# Nanobody substitutions against a phage tail protein

Target, a phage tail protein from Enterobacteriaceae: MRHFTSNQVDTFLNAFGEPITYGESTFRAILDVRPVVIEGTEGLIEDEETFLSSKSIDISGLNLSIGSQLIVRGTDYTVYRIYNDLSGVIEIYIRVTIAGLIP

Starting nanobody, numbered sequentially along the chain: QVQLVESGGGSVQAGGSLRLSCAASGSISSIRLVGWFRQAPGKEREGVAALVLSIGLPYYANSVKGRFTVSLDNAKNTVYLQMNSLKPEDTALYYCAAFSSPRGLYPGGLEADYWGQGTQVTVSA

Predicted structure:
């Protein structure tokens, strides 16, 4: 059995994922959540970050940036951080877009 | 290290059902994704289903959507693949794999990809 390598990560992202809408474009990504510790009023608290993992080549022409609006599973999200370590995979951190008191 | 043990494979007639299990043990706290893959004779290995453990989000290959269901039993650290309405083309050696990240390739990390030994599924016409 072969050990998983960078080529097999690419195969995984080719096999799995969901469509993400950015304007008139669509790209595929895997949705995930990671825990994070942030400063609260009474010290450190635990929270969560929601992010998309995508192949960098699939989004390279989309001019995706902080503040970009994405549709994920029918819900509007705003990009607040992008992490690209040049591995071929980009993590795109998102939070639900709040336009007033929308649900 | 992480150890993955598949079970539940076997022979079944078309239209039948099987449930595969992927039991995980060891240093499993860093695992973020579990995927099921399969390889039929003369074909490349292909993804079947995956589960994002943090939020229980499943992904499926188009060929198995509506027939297969992936799930997690946290108490047993076991991921299941329920396979219904089996077809002869589902015949393959099925593997589970555990991933610390979709990018699990960073050489500076302590992350490692883990694979089970595989379990054979044979669907006769």
């Amino acid at each position: 059995m072969r050990h998983f390598t960078s080529n097999q990560v690419d195969t995984f992202l080719n096999a799995f994922g969901e469509p993400i809408t950015y304007g008139e474009s669509t790209f595929r990504a895997i949705l995930d959540v990671r825990p994070v510790v942030i400063e609260g009023t009474e010290g450190l608290i635990e929270d969560e970050e929601t992010f998309l993992s995508s192949k960098s080549i699939d989004i390279s022409g989309l001019n995706l940036s902080i503040g970009s609006q994405l549709i994920v599973r029918g819900t509007d999200y705003t990009v607040y951080r992008i992490y690209n370590d040049l591995s071929g995979v980009i993590e795109i951190y998102i939070r639900v877009t709040i336009a007033g008191l929308i649900p | 290290q992480v150890q993955l043990v598949e079970s539940g494979g076997g022979s079944v007639q078309a239209g039948g059902s099987l449930r595969l299990s992927c039991a995980a043990s060891g240093s499993i706290s860093s695992i973020r994704l579990v995927g099921w893959f399969r390889q039929a004779p003369g074909k490349e290995r292909e993804g079947v289903a995956a589960l994002v453990l943090s939020i229980g989000l499943p992904y499926y290959a188009n060929s198995v959507k509506g027939r297969f269901t992936v799930s997690l039993d946290n108490a047993k650290n076991t991921v299941y693949l329920q396979m219904n309405s089996l077809k002869p083309e589902d015949t393959a050696l099925y593997y589970c794999a555990a991933f610390s990240s979709p990018r699990g390739l960073y050489p500076g990390g302590l992350e490692a990809d883990y694979w089970g030994q595989g379990t054979q599924v044979t669907v006769s016409a």

All structures and binding changes were computed from predicted interfaces rather than measured.

## Round 1: L57I, Y59N, F99S

In CDR2, binder L57 touched target L31 and R73, while binder Y59 lay against target F16, G17, E18 and I30, hydrogen-bonding to E18 and the L31 backbone. In CDR3, F99 touched target F12. The variant's predicted hold on the target was stronger, and it became the template.

The pose shifted, leaving I57 on target R73, N59 on F16 and S99 on F12. Binder R32 gained packing against target D32 and a hydrogen bond to target S53, and binder P107 reached target V89. These gains may have outweighed the losses, but no single substitution could be credited.

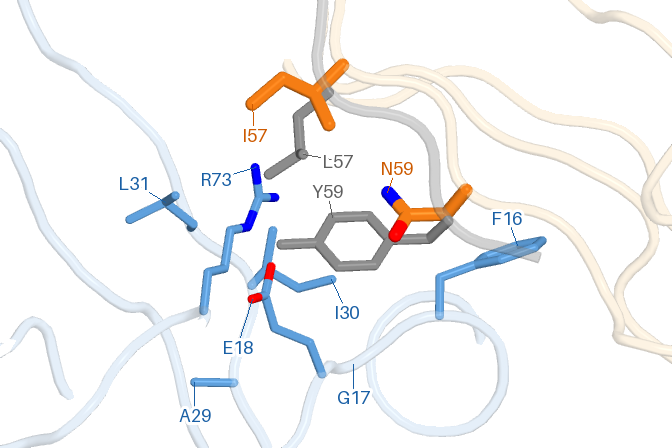
Y59N and L57I near target F16, E18, L31 and R73, with old side chains gray, new ones orange and target residues blue. Dashes in these pictures mark polar contacts in a single prediction; some don't hold up in repeat predictions, and the text doesn't count them.

## Round 2: N59Y, E111K

Binder N59 touched target F16, and E111 in CDR3 sat near the similarly charged target D10. We would expect this variant to bind far more weakly than the template, which was kept.

No reliable pose emerged. Lysine might have relieved the charge repulsion, but the pair showed no such benefit.

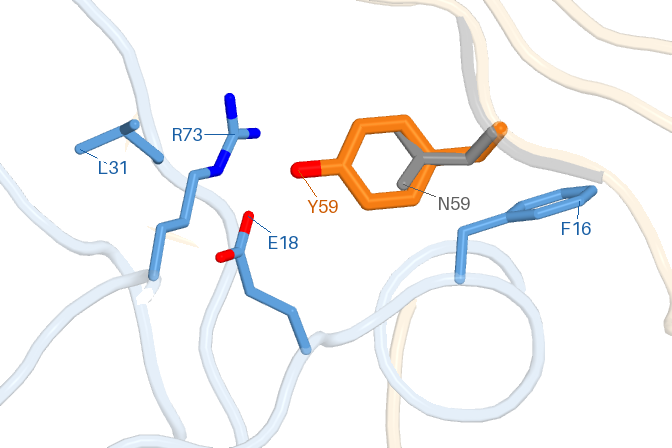
N59Y laid onto the template's pose, near target F16, E18, L31 and R73.

## Round 3: N59Y, R103S

Binder N59 rested on target F16, while R103 in CDR3 lay near another positive charge, target R34. One would expect the variant to bind much more weakly than the template, so it was dropped.

The binder could not be placed with confidence, leaving no contacts to explain the loss.

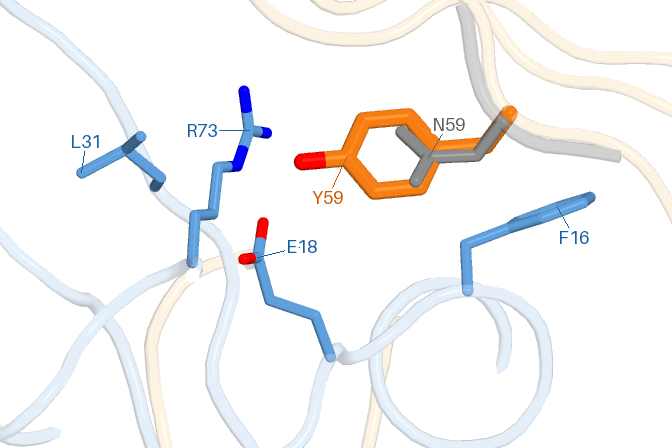
N59Y superimposed on the template's pose, beside target F16, E18, L31 and R73.

## Round 4: I55L, N59Y

In CDR2, binder I55 touched target V33, and N59 touched target F16. Together, the substitutions boosted predicted binding, and both entered the template.

L55 spread across target L31, D32 and V33, and Y59 recovered its original packing and hydrogen bonds. Binder I57 reached target L31 and binder L110 gained a backbone hydrogen bond with target T11, although binder A97 left target F12. Fuller coverage of the target strand around L31 probably helped. The result also cast suspicion on the substitutions paired with N59Y earlier.

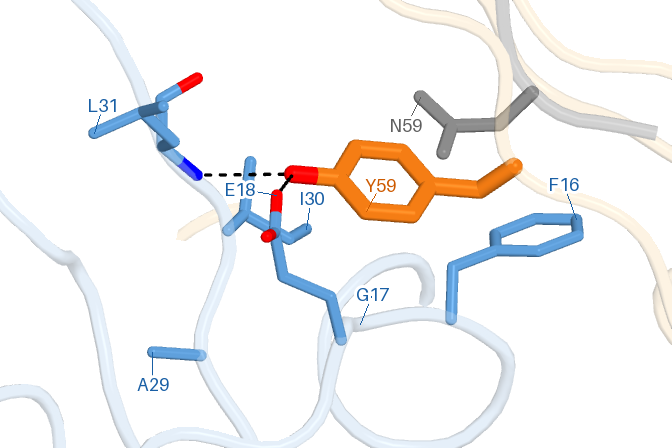
N59Y beside target F16, G17, E18, I30 and L31.

## Round 5: Y59I, L110M

Binder Y59 held its restored contacts around target F16, E18 and L31. In CDR3, L110 touched target L13 and made backbone hydrogen bonds with target T11 and F12. The pair was predicted to be strongly affinity-reducing, and the template stood.

There was no dependable pose. Isoleucine lacks tyrosine's ring and hydroxyl, a plausible cost, but the methionine's share was unknown.

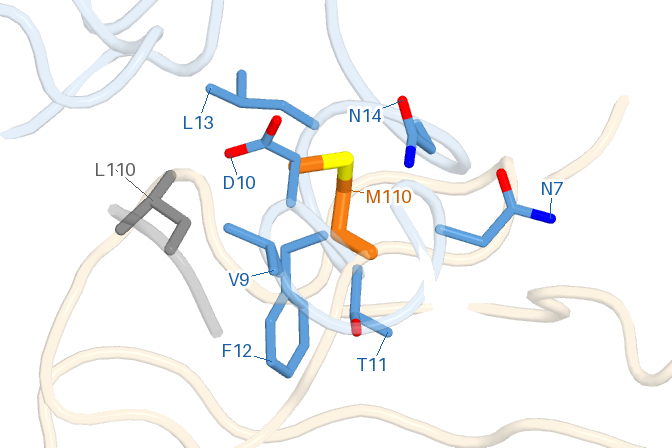
L110M laid onto the template's pose, near target T11, F12 and L13.

## Round 6: V34Y, E111M

Binder V34 in CDR1 only grazed target F12, and binder E111 rested against target V9. The variant's modelled hold on the target was far weaker, and it was set aside.

Its placement was uncertain. Tyrosine may have been too bulky at position 34, or the glutamate's charge may have been needed.

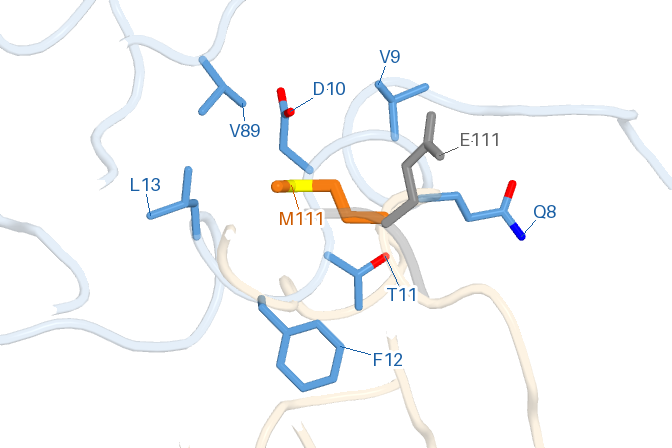
E111M laid onto the template's pose, near target Q8, V9, D10 and T11.

## Round 7: Y59L

Binder Y59 covered target F16, G17, E18 and I30 and hydrogen-bonded to E18 and the L31 backbone. With leucine, we would expect much weaker binding than the template's, so tyrosine stayed.

No trustworthy pose resulted. Leucine's side chain cannot hydrogen-bond, which probably mattered at this partly polar site. Asparagine, tolerated in round 1, is polar, though it came with other substitutions and a shifted pose.

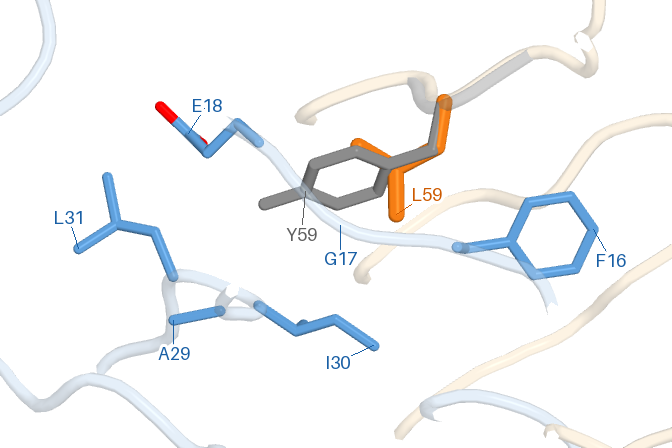
Y59L laid onto the template's pose, near target F16, E18, I30 and L31.

## Round 8: S54W, A112S

Binder S54 in CDR2 hydrogen-bonded to target D32, and A112 in CDR3 touched target T11. One would expect this variant to bind far less tightly than the template, and neither substitution was kept.

The complex was not confidently predicted. Tryptophan may have crowded target D32 while removing the serine's bond, although A112S could also have contributed.

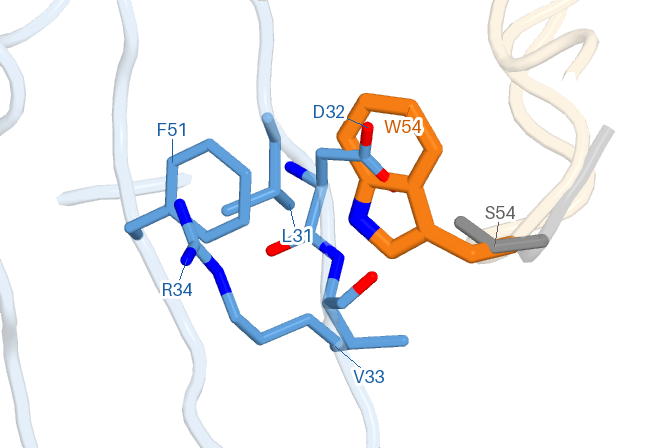
S54W laid onto the template's pose, near target D32, V33, R34 and F51.

## Round 9: S99A

Binder S99 sat against F12, on a target helix. In this binder, S99A improved computed binding and was carried forward.

A99 touched the same residue, so the contacts alone did not explain the gain. Removing a hydroxyl beside a nonpolar ring may have lowered the cost of shedding water.

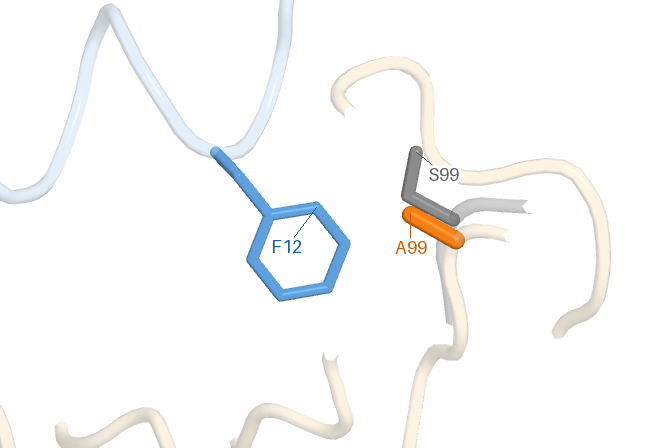
S99A beside target F12.

## Round 10: I57Y, L105V

Binder I57 touched target L31 and R73, while L105 in CDR3 had no consistent target contact. The prediction marked the pair as strongly affinity-reducing, and the template was retained.

The pose moved, putting Y57 against target R95 and P103, and V105 against target L31. Binder R32 lost its salt bridge to target D32 and its packing against target D32 and F51. Losing that anchor probably cost more than the new contacts supplied.

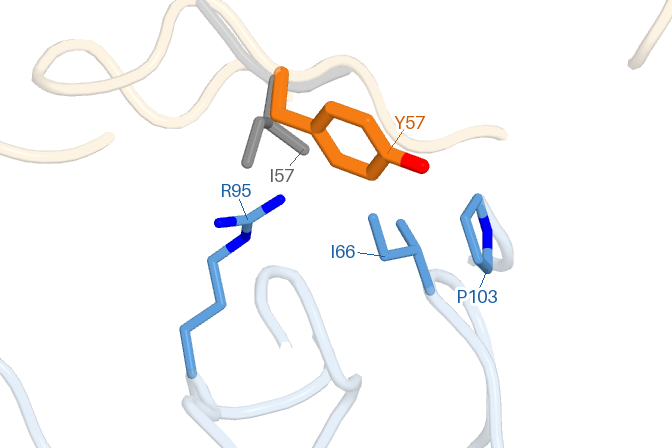
I57Y with the old binder laid onto the new pose, near target I66, R95 and P103.

## Round 11: G35L, S54T

Binder G35 in CDR1 lightly brushed target F12, and binder S54 hydrogen-bonded to target D32. The variant's predicted grip was much weaker, so it was discarded.

No pose was reliable. Threonine retains a hydroxyl, but its extra methyl may have fitted poorly, or leucine may have overfilled the space beside target F12.

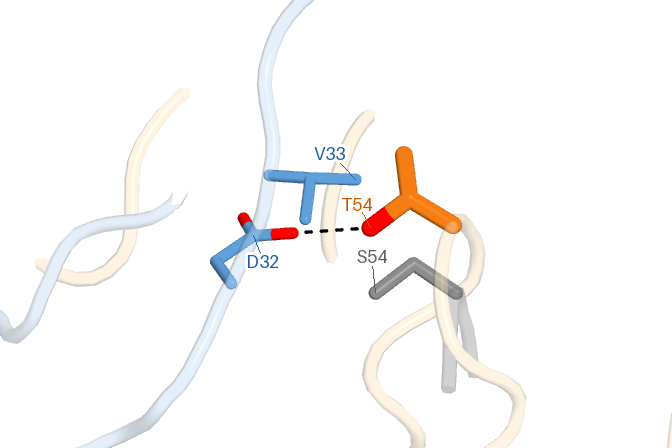
S54T beside target D32 and V33.

## Round 12: V52T, I57L, A99F

Binder V52 in CDR2 touched target D32, I57 touched target L31 and R73, and A99 touched target F12. We would expect binding far below the template's, and none of the substitutions advanced.

Without a credible pose, the loss could not be traced to any one position.

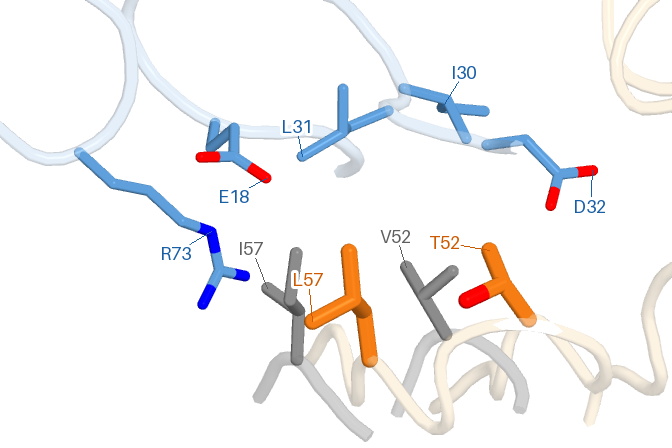
I57L and V52T near target I30, L31, D32 and R73.

## Round 13: E111K

Binder E111 leaned on target V9. One would expect the lysine variant to bind far more weakly than the template, so glutamate remained.

No convincing pose appeared. This substitution was damaging by itself and could have accounted for round 2. Since methionine also appeared in a much weaker variant, a negative charge may be preferred here, though the contacts did not show why.

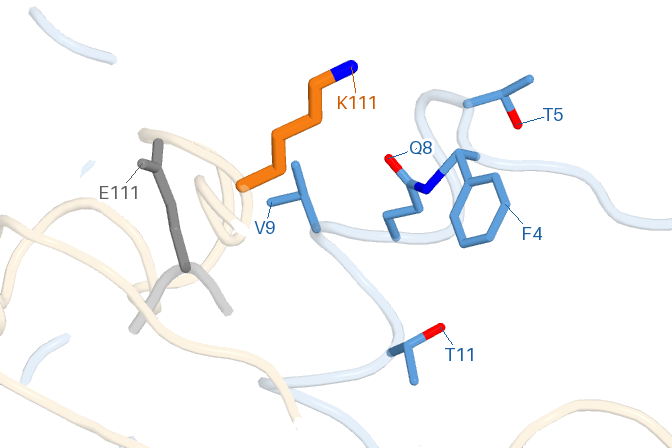
E111K near target F4, Q8, V9 and T11.

## Round 14: I57L, L105E

Binder I57 lay against target L31 and R73, and binder L105 had no lasting partner on the target. The pair boosted modelled binding and produced a new template.

L57 kept the same neighbours, and E105 likewise made no stable contact, so the contacts left the gain unexplained. Glutamate may suit an exposed loop position, or leucine may fit position 57 better.

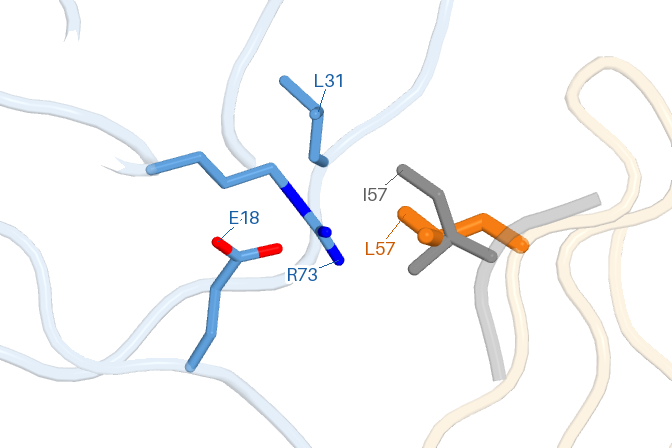
I57L beside target E18, L31 and R73.

## Round 15: A99F

Binder A99 touched target F12. The substitution was predicted to be roughly affinity-neutral, and the template kept alanine.

F99 also touched target F12, and binder L110 gained a backbone hydrogen bond with target V9. However, binder P107 and L110 left target V89, while binder R32 lost its bond to target S53 and approached the positively charged target R34. These effects may have cancelled out.

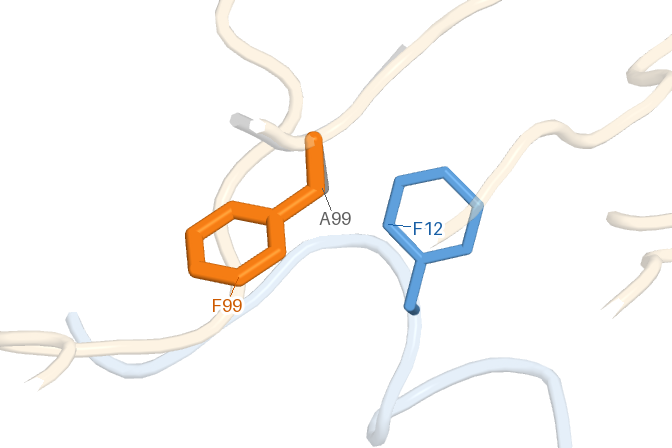
A99F beside target F12.

## Round 16: V52T, R103S

Binder V52 rested on target D32, and binder R103 only skimmed target P35. The variant's computed hold on the target was far weaker, and the template was unchanged.

T52 still touched target D32, while S103 had no persistent contact. Binder L55 lost target L31 and binder Y59 lost target G17, although binder F37 gained target A15. CDR2 may have been seated less well. Each substitution had appeared in another much weaker variant, but neither was tested alone.

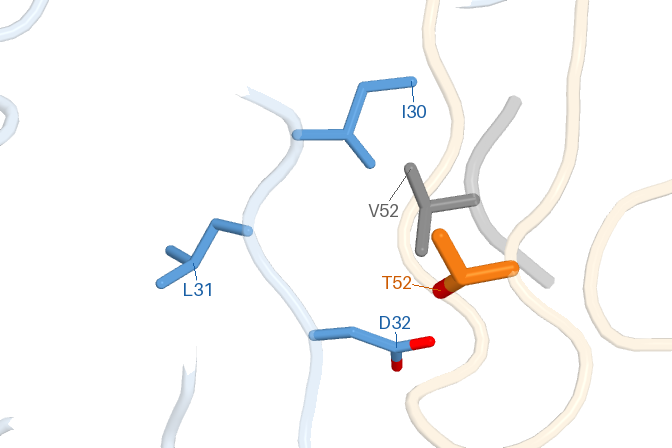
V52T beside target I30, L31 and D32.

## The final design

The best design came from round 14 and was predicted to bind far better than the starting nanobody. It differed by I55L, F99A and L105E, since positions 57 and 59 had returned to their original residues.

Final sequence: QVQLVESGGGSVQAGGSLRLSCAASGSISSIRLVGWFRQAPGKEREGVAALVLSLGLPYYANSVKGRFTVSLDNAKNTVYLQMNSLKPEDTALYYCAAASSPRGEYPGGLEADYWGQGTQVTVSA

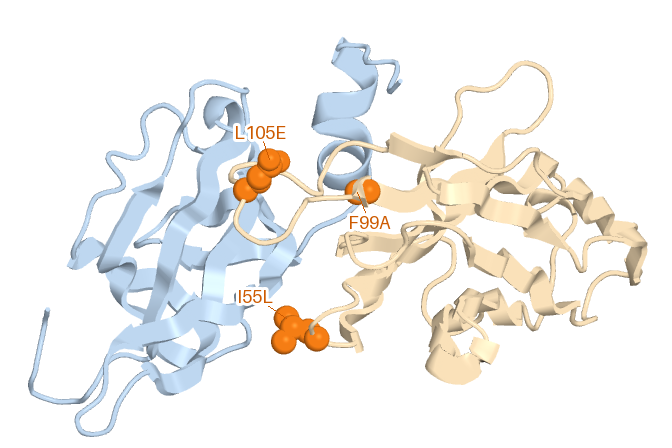
The final complex, with the target pale blue, the binder pale orange and the side chains that differ from the start as orange spheres.

## What the predictions favored

The predictions favored nonpolar cover for target F12 and F16, supplied by binder L33, F37, A50 and A99. At position 99, alanine outperformed serine, and phenylalanine added no clear benefit.

Along the target strand from I30 to V33, the favored binder combined aliphatic V52, L55 and L57 with polar anchors. Binder R32 formed a salt bridge with target D32, and binder S54 hydrogen-bonded to it. Tyrosine at position 59 provided both broad packing and hydrogen bonds to target E18 and the L31 backbone.

In CDR3, binder Y106 and P107 covered target Y83, and binder L110 bonded to the target F12 backbone while touching target L13, S53 and V89. Glutamate was favored at position 111, against target Q8 and V9.

The clearest substitutions to avoid were Y59L and E111K, each of which sharply reduced predicted binding alone. Larger side chains at binder positions 34, 35, 54 and 57, along with V52T and R103S, also looked unfavorable, but that evidence came only from combined substitutions.